The binding site on phosphohistidine phosphatase SixA from Sedimenticola poses a mixed chemical problem. Greasy leucine, isoleucine and methionine side chains lie among charged and polar ones, so a binder has to cover the former without stranding the latter. Here the binder is a nanobody, and a script chooses each change to the current lead, the best design so far. All structures and binding outcomes are computed predictions, not measurements.

Target sequence: MKIIFIRHAIAEDRTTFAKSGKSDALRPLSEKGIKRMEQSRQGLQRVEPVADYIISSELMRAIQTADLISEVYPEAERKAISQLNPGSNPAKLNKRLAELPPDSTILLIGHEPDLSELISWYTNGSHFNFLQLKRGAACLLEFKGSPEPASAEMIWLLPPRQLRSLGQKK

Starting nanobody: QVQLQESGGGLVQAGGSLRLSCAASGSTSSIFLMGWYRQAPGKQRELVAVILGSLIDYADSVKGRFTISRDNAKNTVYLQMDSLRPEDTAVYYCNAGLRGLSFIEYWGQGTQVTVSS

The predicted pose of the binder on its target:
């Protein structure tokens, strides 16, 4: 199984959005975040041409990021799940992913620090972060079969600028 | 186009209960979230509760007293209000938001809740 961990794109400023009186869960992508993700999704498709599933948290900024990415993977099944919401239990997410075909390519759109903790857990069985994902960054882990803790190989980590650069090449 | 219709407001004594309902009609298939806001006289409108998929968020002032729920088959959101206080007196507005890159949301006309001491 291949799992690409993607941090949601740049959202609106938290302090400015708070003036609306709405829940932070509704805080959307900024115009800059939309534009940069439109460039990054092209680079992502070039390094990983096929995706079977695109799964996000239920927060607006993750939903919008995943919906933008889904436009370049029209055959991928699109879902939103609570197991990617901030503070979720990694074991519950793993149970959900283990139900998918073991040869699937899966894109997961979520939040920091949860994604970095998942990457540590899948690579070495630890919850100590050894990396941090920038907004719009992606990291590919590869499993021999269904996902298990301490069983993944890290194949690549691409910061958002490098993804955008790859997307602009003709 | 989405229309929202609130019901269930009224006058109640402190410590009492009310249940608000909000039915959505029109082009409801793209409704992504539903929620409740309130506005007391001379105050800004404030969040009460929002439901978005399995995610529920409450204002701190209502946690443990109010419960939001949603019936997707009826496109209806409910607010169960228990242990009501005079400071809960406000016009309560139903809200619905659409999935997409734009901030598209709809509001009901509001329903008055008055809590007497």
């Amino acid at each position: 199984m291949k799992i690409i961990f993607i941090r949601h794109a740049i959202a609106e400023d938290r302090t400015t959005f708070a003036k609306s009186g709405k829940s932070d869960a509704l805080r959307p992508l900024s115009e800059k975040g939309i534009k940069r993700m439109e460039q990054s999704r092209q680079g992502l498709q070039r390094v990983e041409p096929v995706a079977d599933y695109i799964i996000s948290s239920e927060l607006m900024r993750a939903i919008q990021t995943a919906d933008l990415i889904s436009e370049v993977y029209p055959e991928a099944e699109r879902k939103a799940i609570s197991q990617l919401n901030p503070g979720s239990n990694p074991a519950k997410l793993n149970k959900r992913l283990a139900e998918l075909p073991p040869d699937s390519t899966i894109l997961l759109i979520g939040h920091e620090p949860d994604l970095s903790e998942l990457i540590s857990w899948y690579t070495n069985g630890s919850h100590f972060n050894f990396l941090q994902l920038k907004r719009g960054a992606a990291c590919l882990l590869e499993f021999k079969g269904s996902p298990e803790p301490a069983s993944a190989e890290m194949i690549w980590l691409l910061p958002p600028r490098q993804l955008r650069s790859l997307g602009q090449k003709k | 186009q989405v229309q929202l219709q609130e019901s269930g407001g009224g006058l109640v004594q402190a410590g009492g209960s009310l249940r608000l309902s909000c039915a959505a009609s029109g082009s409801t298939s793209s409704i992504f979230l539903m929620g409740w806001y309130r506005q007391a006289p001379g105050k800004q409108r404030e969040l009460v509760a929002v439901i978005l998929g399995s995610l529920i968020d409450y204002a701190d002032s209502v946690k443990g007293r109010f419960t939001i729920s949603r019936d997707n088959a009826k496109n209806t959101v409910y607010l169960q209000m228990d242990s009501l206080r005079p400071e809960d007196t406000a016009v309560y507005y139903c809200n619905a938001g659409l999935r997409g890159l734009s901030f598209i949301e709809y509001w009901g006309q509001g329903t008055q809740v008055t809590v007497s001491s």

Numbering is sequential along each chain, with no antibody scheme. Changed residues belong to the nanobody, and the residues they touch belong to the target.

## Step 1: Positions 32, 50 and 99

Phe32 rests on the target's Met60 and Ile63, and Val50 grazes Ser23 and Leu26. Arg99 touches Ile63 and forms a salt bridge with Asp67, near the like-charged Arg78. Do Phe32 to Tyr, Val50 to Asp and Arg99 to Ala make the nanobody stick better?

Prediction: No, binding gets far worse. Tyr32 keeps the same partners and Asp50 hydrogen-bonds to Ser23, but Ala99 has no stable contact. The lost salt bridge is one suspect among several.

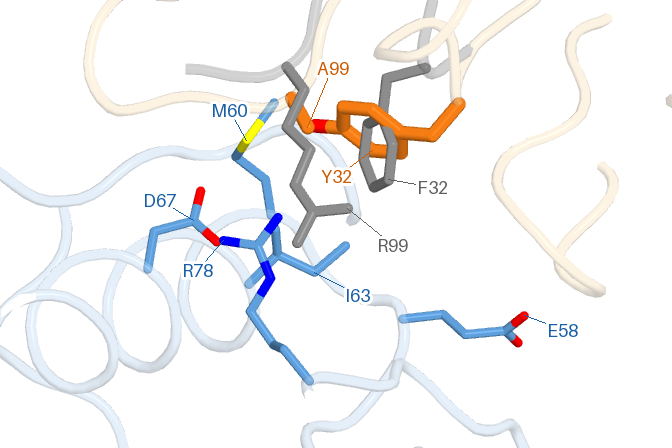
Phe32 to Tyr and Arg99 to Ala near target Met60, Ile63 and Asp67, with old side chains gray, new ones orange and target residues blue. The close-ups each come from a single predicted structure, whose polar contacts are dashed; the description keeps to bonds found in a majority of the models.

## Step 2: Positions 32, 57 and 100

Phe32 covers Met60 and Ile63, Asp57 hydrogen-bonds to Ser23, and Gly100 makes a backbone hydrogen bond with Gln64. What should we expect from Phe32 to Val, Asp57 to Asn and Gly100 to Met?

Prediction: Probably much weaker binding. No reliable bound arrangement emerges, so contacts cannot explain the loss.

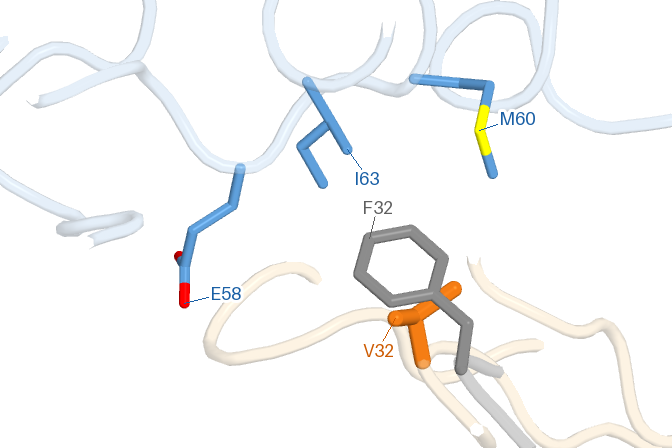
Phe32 to Val beside target Glu58, Met60 and Ile63.

## Step 3: Positions 32, 53 and 103

Phe32 lies on Met60 and Ile63, Gly53 barely reaches Glu58, and Phe103 sits against Pro28. Would a variant with Phe32 to Val, Gly53 to Val and Phe103 to Trp outcompete the current lead?

Prediction: Yes, plausibly by a wide margin, and all three changes carry forward. Val32 only brushes its partners, Val53 presses against Glu58, and Trp103 lies on Met60. The nanobody's Leu52 adds Ala25, Leu26 and Leu59. Better coverage of the greasy surface may explain the gain, though no single change can claim it.

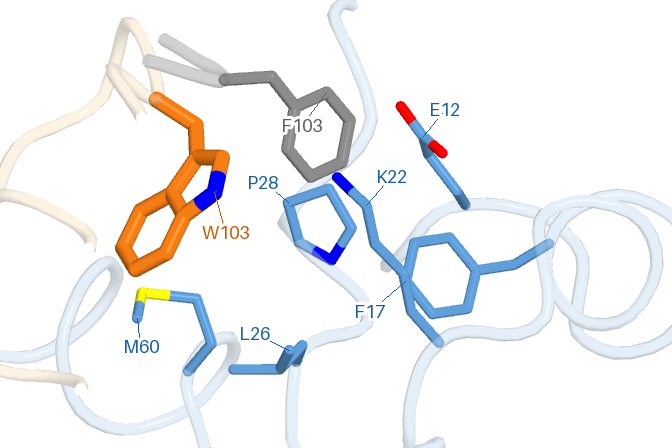
Phe103 to Trp among target Leu26, Pro28 and Met60.

## Step 4: Position 97

Gly97, in the CDR3 loop, has no lasting contact with the target. Would I regret ordering Gly97 to Arg?

Prediction: Probably; binding gets far worse. Arg97 finds no partner, while the nanobody's Gly100 loses its bond to Gln64, Leu52 leaves Leu26, and Leu47 leaves Ser23. A long side chain here may distort the loop.

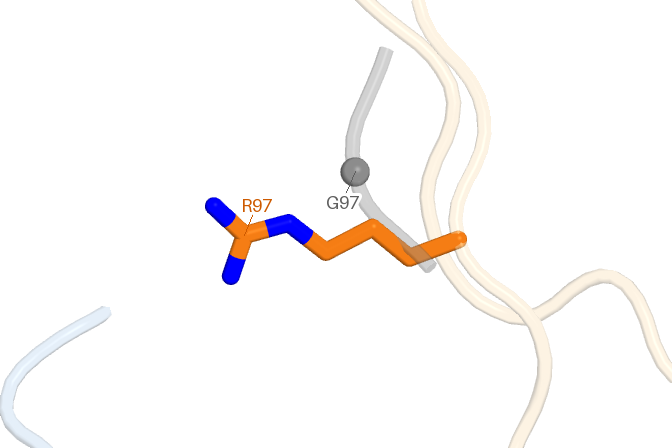
Gly97 to Arg, with no target residue close enough to draw.

## Step 5: Position 99

Arg99 pairs with the target's Asp67, close to Arg78. Does Arg99 to Tyr tighten binding?

Prediction: No, it makes binding far worse. Tyr99 leans on Ile63, but the salt bridge disappears, as do the Gly100 and Leu101 contacts with target Gln64. The charge pair seems worth more than relief from the neighboring positive charge.

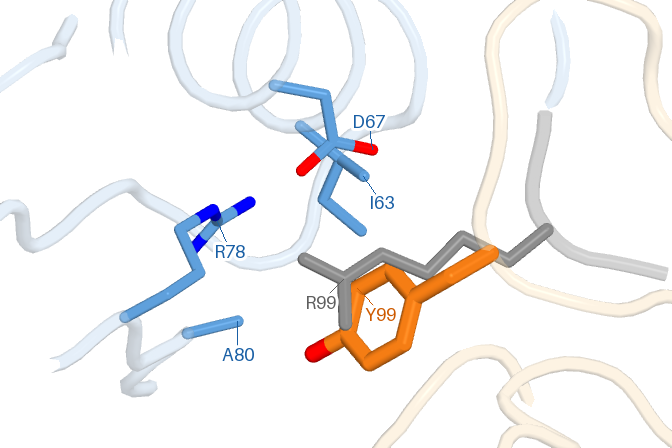
Arg99 to Tyr near target Ile63, Asp67 and Arg78.

## Step 6: Position 55

Leu55, in CDR2, nestles against Ala25, Glu58 and Leu59 and has a backbone hydrogen bond with Glu58. What is the expected outcome of Leu55 to Gln?

Prediction: Probably weaker binding. Gln55 keeps the backbone bond and adds a hydrogen bond to Asn85, but gives up the packing. A polar amide is likely a poor cover for alanine and leucine.

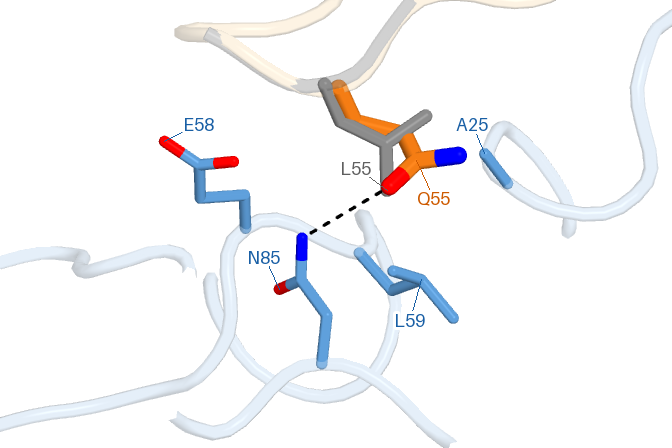
Leu55 to Gln near target Ala25, Leu59 and Asn85.

## Step 7: Position 103

Trp103, in CDR3, rests on the target's Met60. Would Trp103 to His outcompete the current lead?

Prediction: Plausibly not; they look evenly matched, and Trp stays. His103 settles against Pro28 instead, which suggests a ring here has more than one useful resting place.

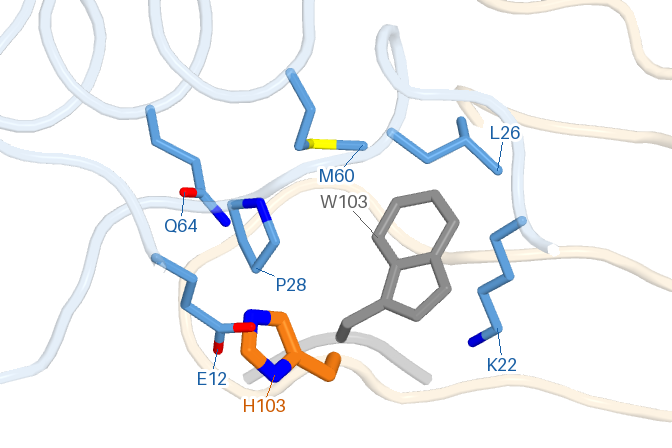
Trp103 to His near target Pro28 and Met60.

## Step 8: Position 55

Leu55 touches Ala25, Glu58 and Leu59. Is Leu55 to Tyr an order I would regret?

Prediction: No, it improves binding and joins the current lead. Tyr55 keeps the packing on Ala25 and Leu59 and the backbone bond to Glu58. No new partner explains the gain, but a broad ring may cover this nonpolar spot better than leucine or glutamine.

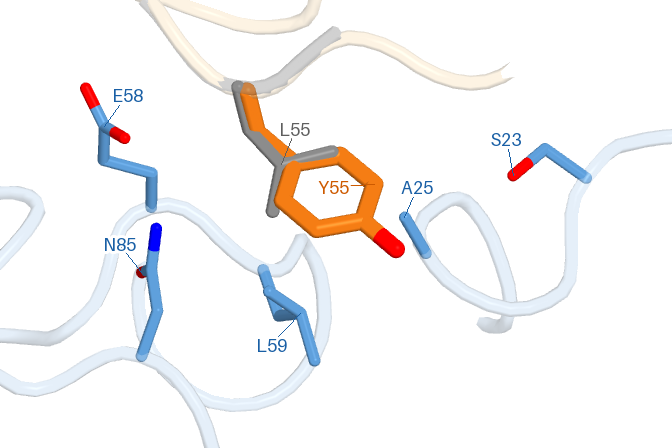
Leu55 to Tyr beside target Ala25, Glu58 and Leu59.

## Step 9: Position 52

Leu52, in CDR2, spans Ala25, Leu26, Glu58, Leu59 and Met60. Does Leu52 to Ile give a firmer grip?

Prediction: No, binding stays roughly where it was, and Leu remains. Ile52 holds only Ala25 and Leu26, while the nanobody's Tyr55 picks up packing on Glu58, perhaps compensating.

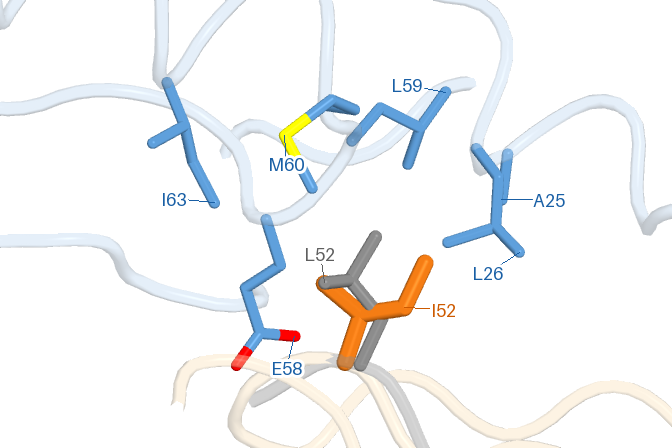
Leu52 to Ile near target Ala25, Leu26, Leu59 and Met60.

## Step 10: Positions 99, 103 and 105

Arg99 meets Ile63 and Asp67, Trp103 covers Met60, and Glu105 forms a salt bridge with Lys22. What is likely to follow from Arg99 to Phe, Trp103 to Thr and Glu105 to Asp?

Prediction: Probably greatly diminished binding, with no trustworthy pose to inspect. Phenylalanine cannot pair with Asp67, but the other changes may contribute too.

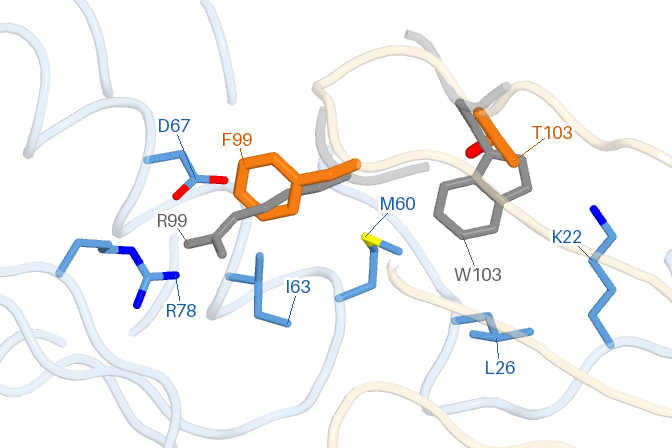
Arg99 to Phe and Trp103 to Thr near target Lys22, Met60 and Asp67.

## Step 11: Position 99

Arg99 still touches Ile63 and pairs with Asp67. With Tyr55 now in place, would Arg99 to Tyr beat the current lead?

Prediction: No, plausibly it would lose badly. Tyr99 lies against Asp67 without matching its charge, and Gly100 again loses its bond to target Gln64. The salt bridge may also help position the loop.

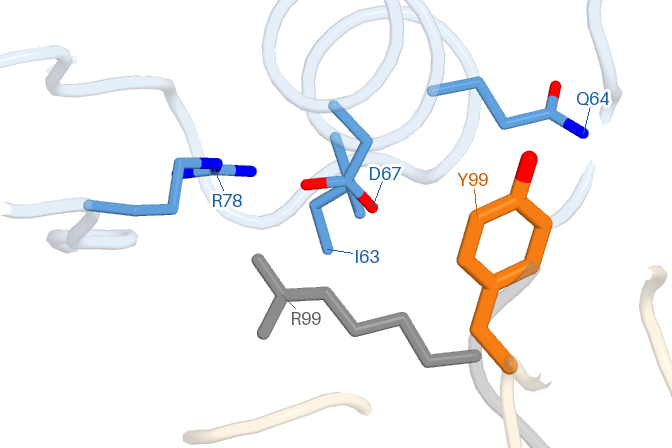
Arg99 to Tyr beside target Ile63, Gln64 and Asp67.

## Step 12: Position 97

Gly97 still makes no steady contact. Would I regret Gly97 to Arg in this newer background?

Prediction: Probably; binding gets worse. Arg97 sits near the target's positive Lys22. The nanobody's Leu101 takes over the Gln64 backbone bond from Gly100, and Leu52 loses Leu26 and Met60. Disturbance of neighboring contacts fits both attempts, with repulsion possibly adding to it here.

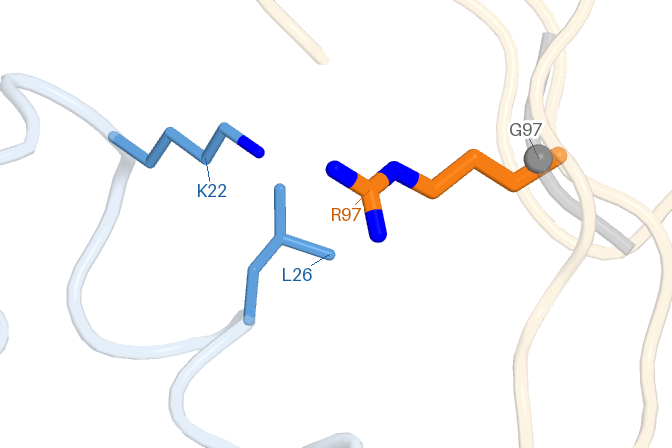
Gly97 to Arg near target Lys22 and Leu26.

## Step 13: Positions 53, 99 and 101

Val53 rests on Glu58, Arg99 pairs with Asp67, and Leu101 tucks against Ile34, Gln64 and Leu68. Do Val53 to Gln, Arg99 to Phe and Leu101 to Phe strengthen binding?

Prediction: No, they make it far worse, and the model finds no convincing complex. Losing arginine could be enough, so this says little about the other two changes.

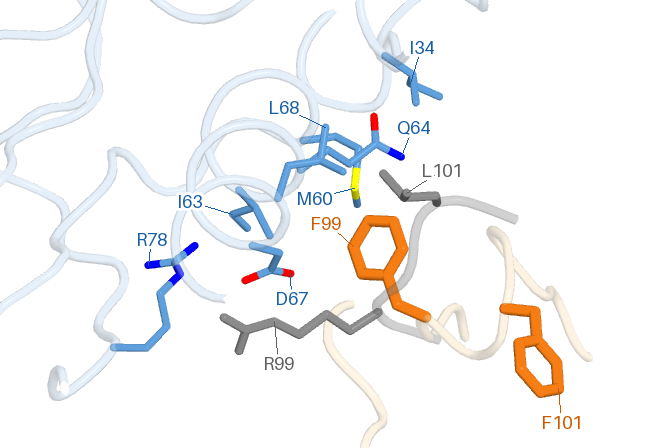
Arg99 to Phe and Leu101 to Phe, laid onto the earlier design's pose, near target Ile34, Asp67 and Leu68.

## Step 14: Position 33

Leu33, in CDR1, packs against the target's Leu26. What should we expect from Leu33 to Ser?

Prediction: Probably improved binding, so Ser33 enters the current lead. It only skims Leu26, which the nanobody's Trp103 now reaches alongside Met60. The smaller side chain may make room for the large ring.

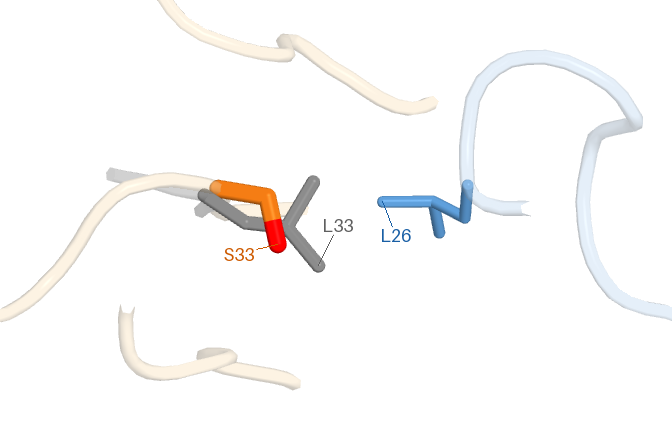
Leu33 to Ser beside target Leu26.

## Step 15: Positions 53, 55 and 103

Val53 touches Glu58, Tyr55 covers Ala25 and Leu59, and Trp103 spans Leu26 and Met60. Would restoring the starting residues, Val53 to Gly, Tyr55 to Leu and Trp103 to Phe, outcompete the current lead?

Prediction: No, plausibly it would lose. Gly53 hardly meets Glu58, Leu55 trades Ala25 for packing on Glu58 and Asn85, and Phe103 moves to Phe17 and Pro28. Leu52 also loses Met60, so thinner coverage of the greasy patch is a likely cause.

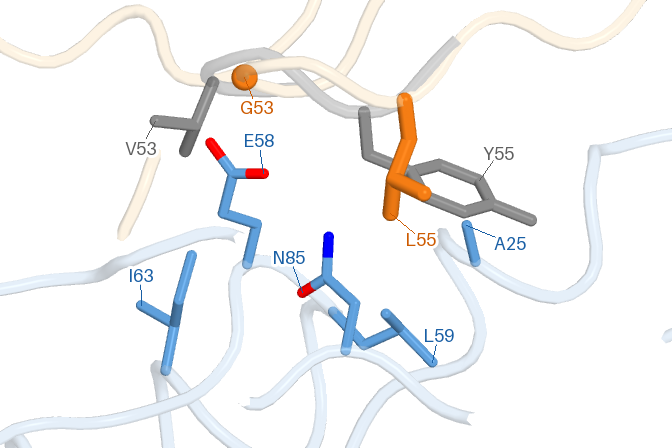
Tyr55 to Leu and Val53 to Gly near target Ala25, Glu58 and Leu59.

## Step 16: Positions 50, 53 and 99

Val50 grazes Ser23 and Leu26, Val53 rests on Glu58, and Arg99 pairs with Asp67. Would I regret ordering Val50 to Ala, Val53 to Arg and Arg99 to Asp?

Prediction: Probably; binding gets far worse. Ala50 barely meets Ser23, and Arg53 lies against Glu58 without forming a salt bridge. Asp99 has no stable partner, plausibly because Asp67 repels it, and Gly100 loses target Gln64.

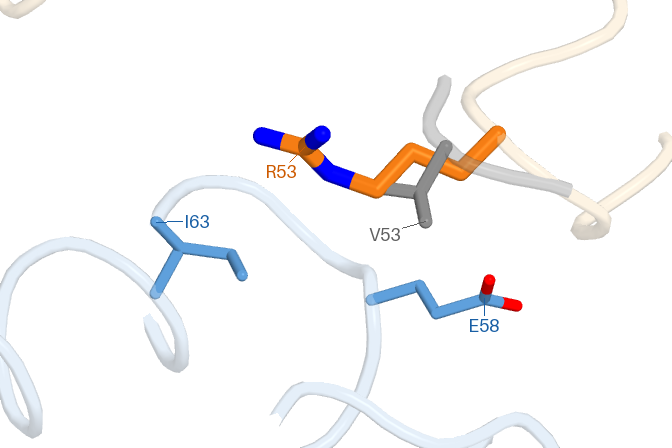
Val53 to Arg near target Glu58 and Ile63.

## Step 17: Positions 33, 50 and 52

Ser33 and Val50 lightly touch Leu26, while Leu52 stretches from Ala25 and Leu26 to Leu59 and Met60. Do Ser33 to Thr, Val50 to Ile and Leu52 to Asp help the nanobody stick?

Prediction: No, binding gets far worse, and no dependable pose appears. Burying aspartate among greasy residues, beside the negative Glu58, is a plausible but unisolated cause.

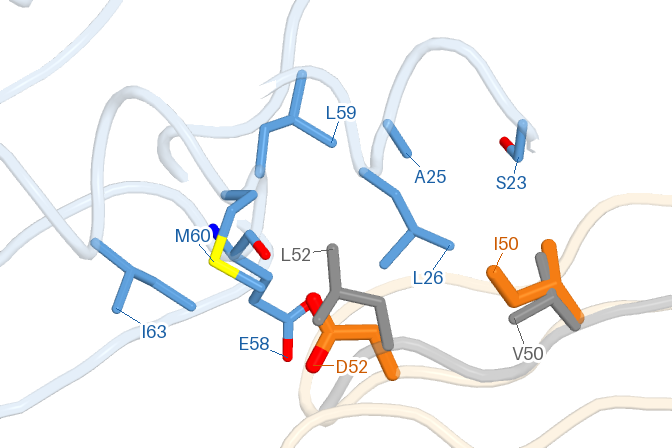
Leu52 to Asp and Val50 to Ile, laid onto the earlier design's pose, near target Leu26, Glu58 and Leu59.

## Step 18: Positions 57, 99 and 101

Asp57 hydrogen-bonds to Ser23, Arg99 engages Ile63 and Asp67, and Leu101 contacts Ile34, Gln64 and Leu68. What is the expected outcome of Asp57 to Glu, Arg99 to Asn and Leu101 to Ile?

Prediction: Probably diminished binding. Glu57 keeps the Ser23 bond, and Ile101 holds Ile34 and Leu68 with a backbone bond to Gln64. Asn99 only brushes Ile63 and Asp67, making the missing salt bridge the likeliest explanation.

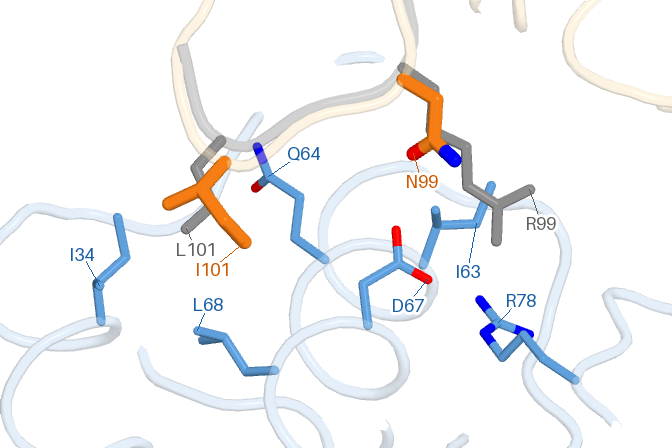
Leu101 to Ile and Arg99 to Asn near target Ile34, Gln64, Asp67 and Leu68.

## What this target wants

The best design comes from step 14 and carries Phe32 to Val, Leu33 to Ser, Gly53 to Val, Leu55 to Tyr and Phe103 to Trp. Its interface is confidently modelled, and it is predicted to bind far better than the starting nanobody.

Final nanobody: QVQLQESGGGLVQAGGSLRLSCAASGSTSSIVSMGWYRQAPGKQRELVAVILVSYIDYADSVKGRFTISRDNAKNTVYLQMDSLRPEDTAVYYCNAGLRGLSWIEYWGQGTQVTVSS

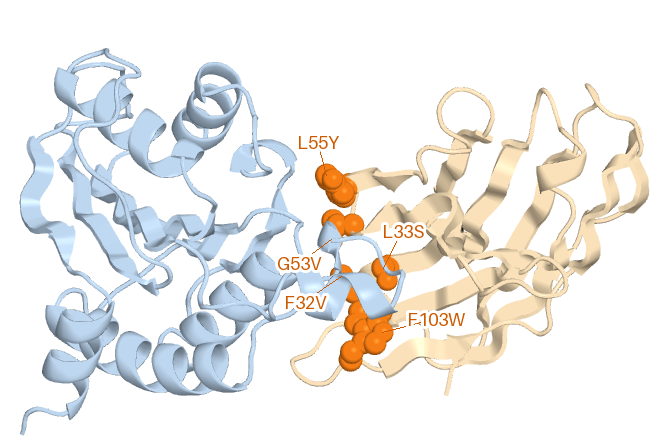
The whole final complex, with the target pale blue, the nanobody pale orange and side chains that differ from the start as orange spheres.

The predictions favor nonpolar coverage of the target's Ala25, Leu26, Leu59 and Met60. On the nanobody, that means leucine or isoleucine at 52, tyrosine at 55 and a ring at 103, where histidine matched tryptophan before position 33 changed. Serine at 33 is preferred to leucine, perhaps because it leaves that ring room. Valines at 32 and 53 have support only in combination with other changes.

They also favor keeping the nanobody's Arg99 opposite target Asp67, since every variant without it is predicted to bind worse. The best model retains Leu101 against Ile34 and Leu68, hydrogen bonds from Gly100 to Gln64, Ser54 to Glu58 and Asp57 to Ser23, and the salt bridge from Glu105 to Lys22, though none of these positions is tested alone.

The changes to avoid, by these predictions, are replacing Arg99, putting arginine in place of Gly97, trading the packing at 55 for a polar amide and, less certainly, placing a negative charge at 52.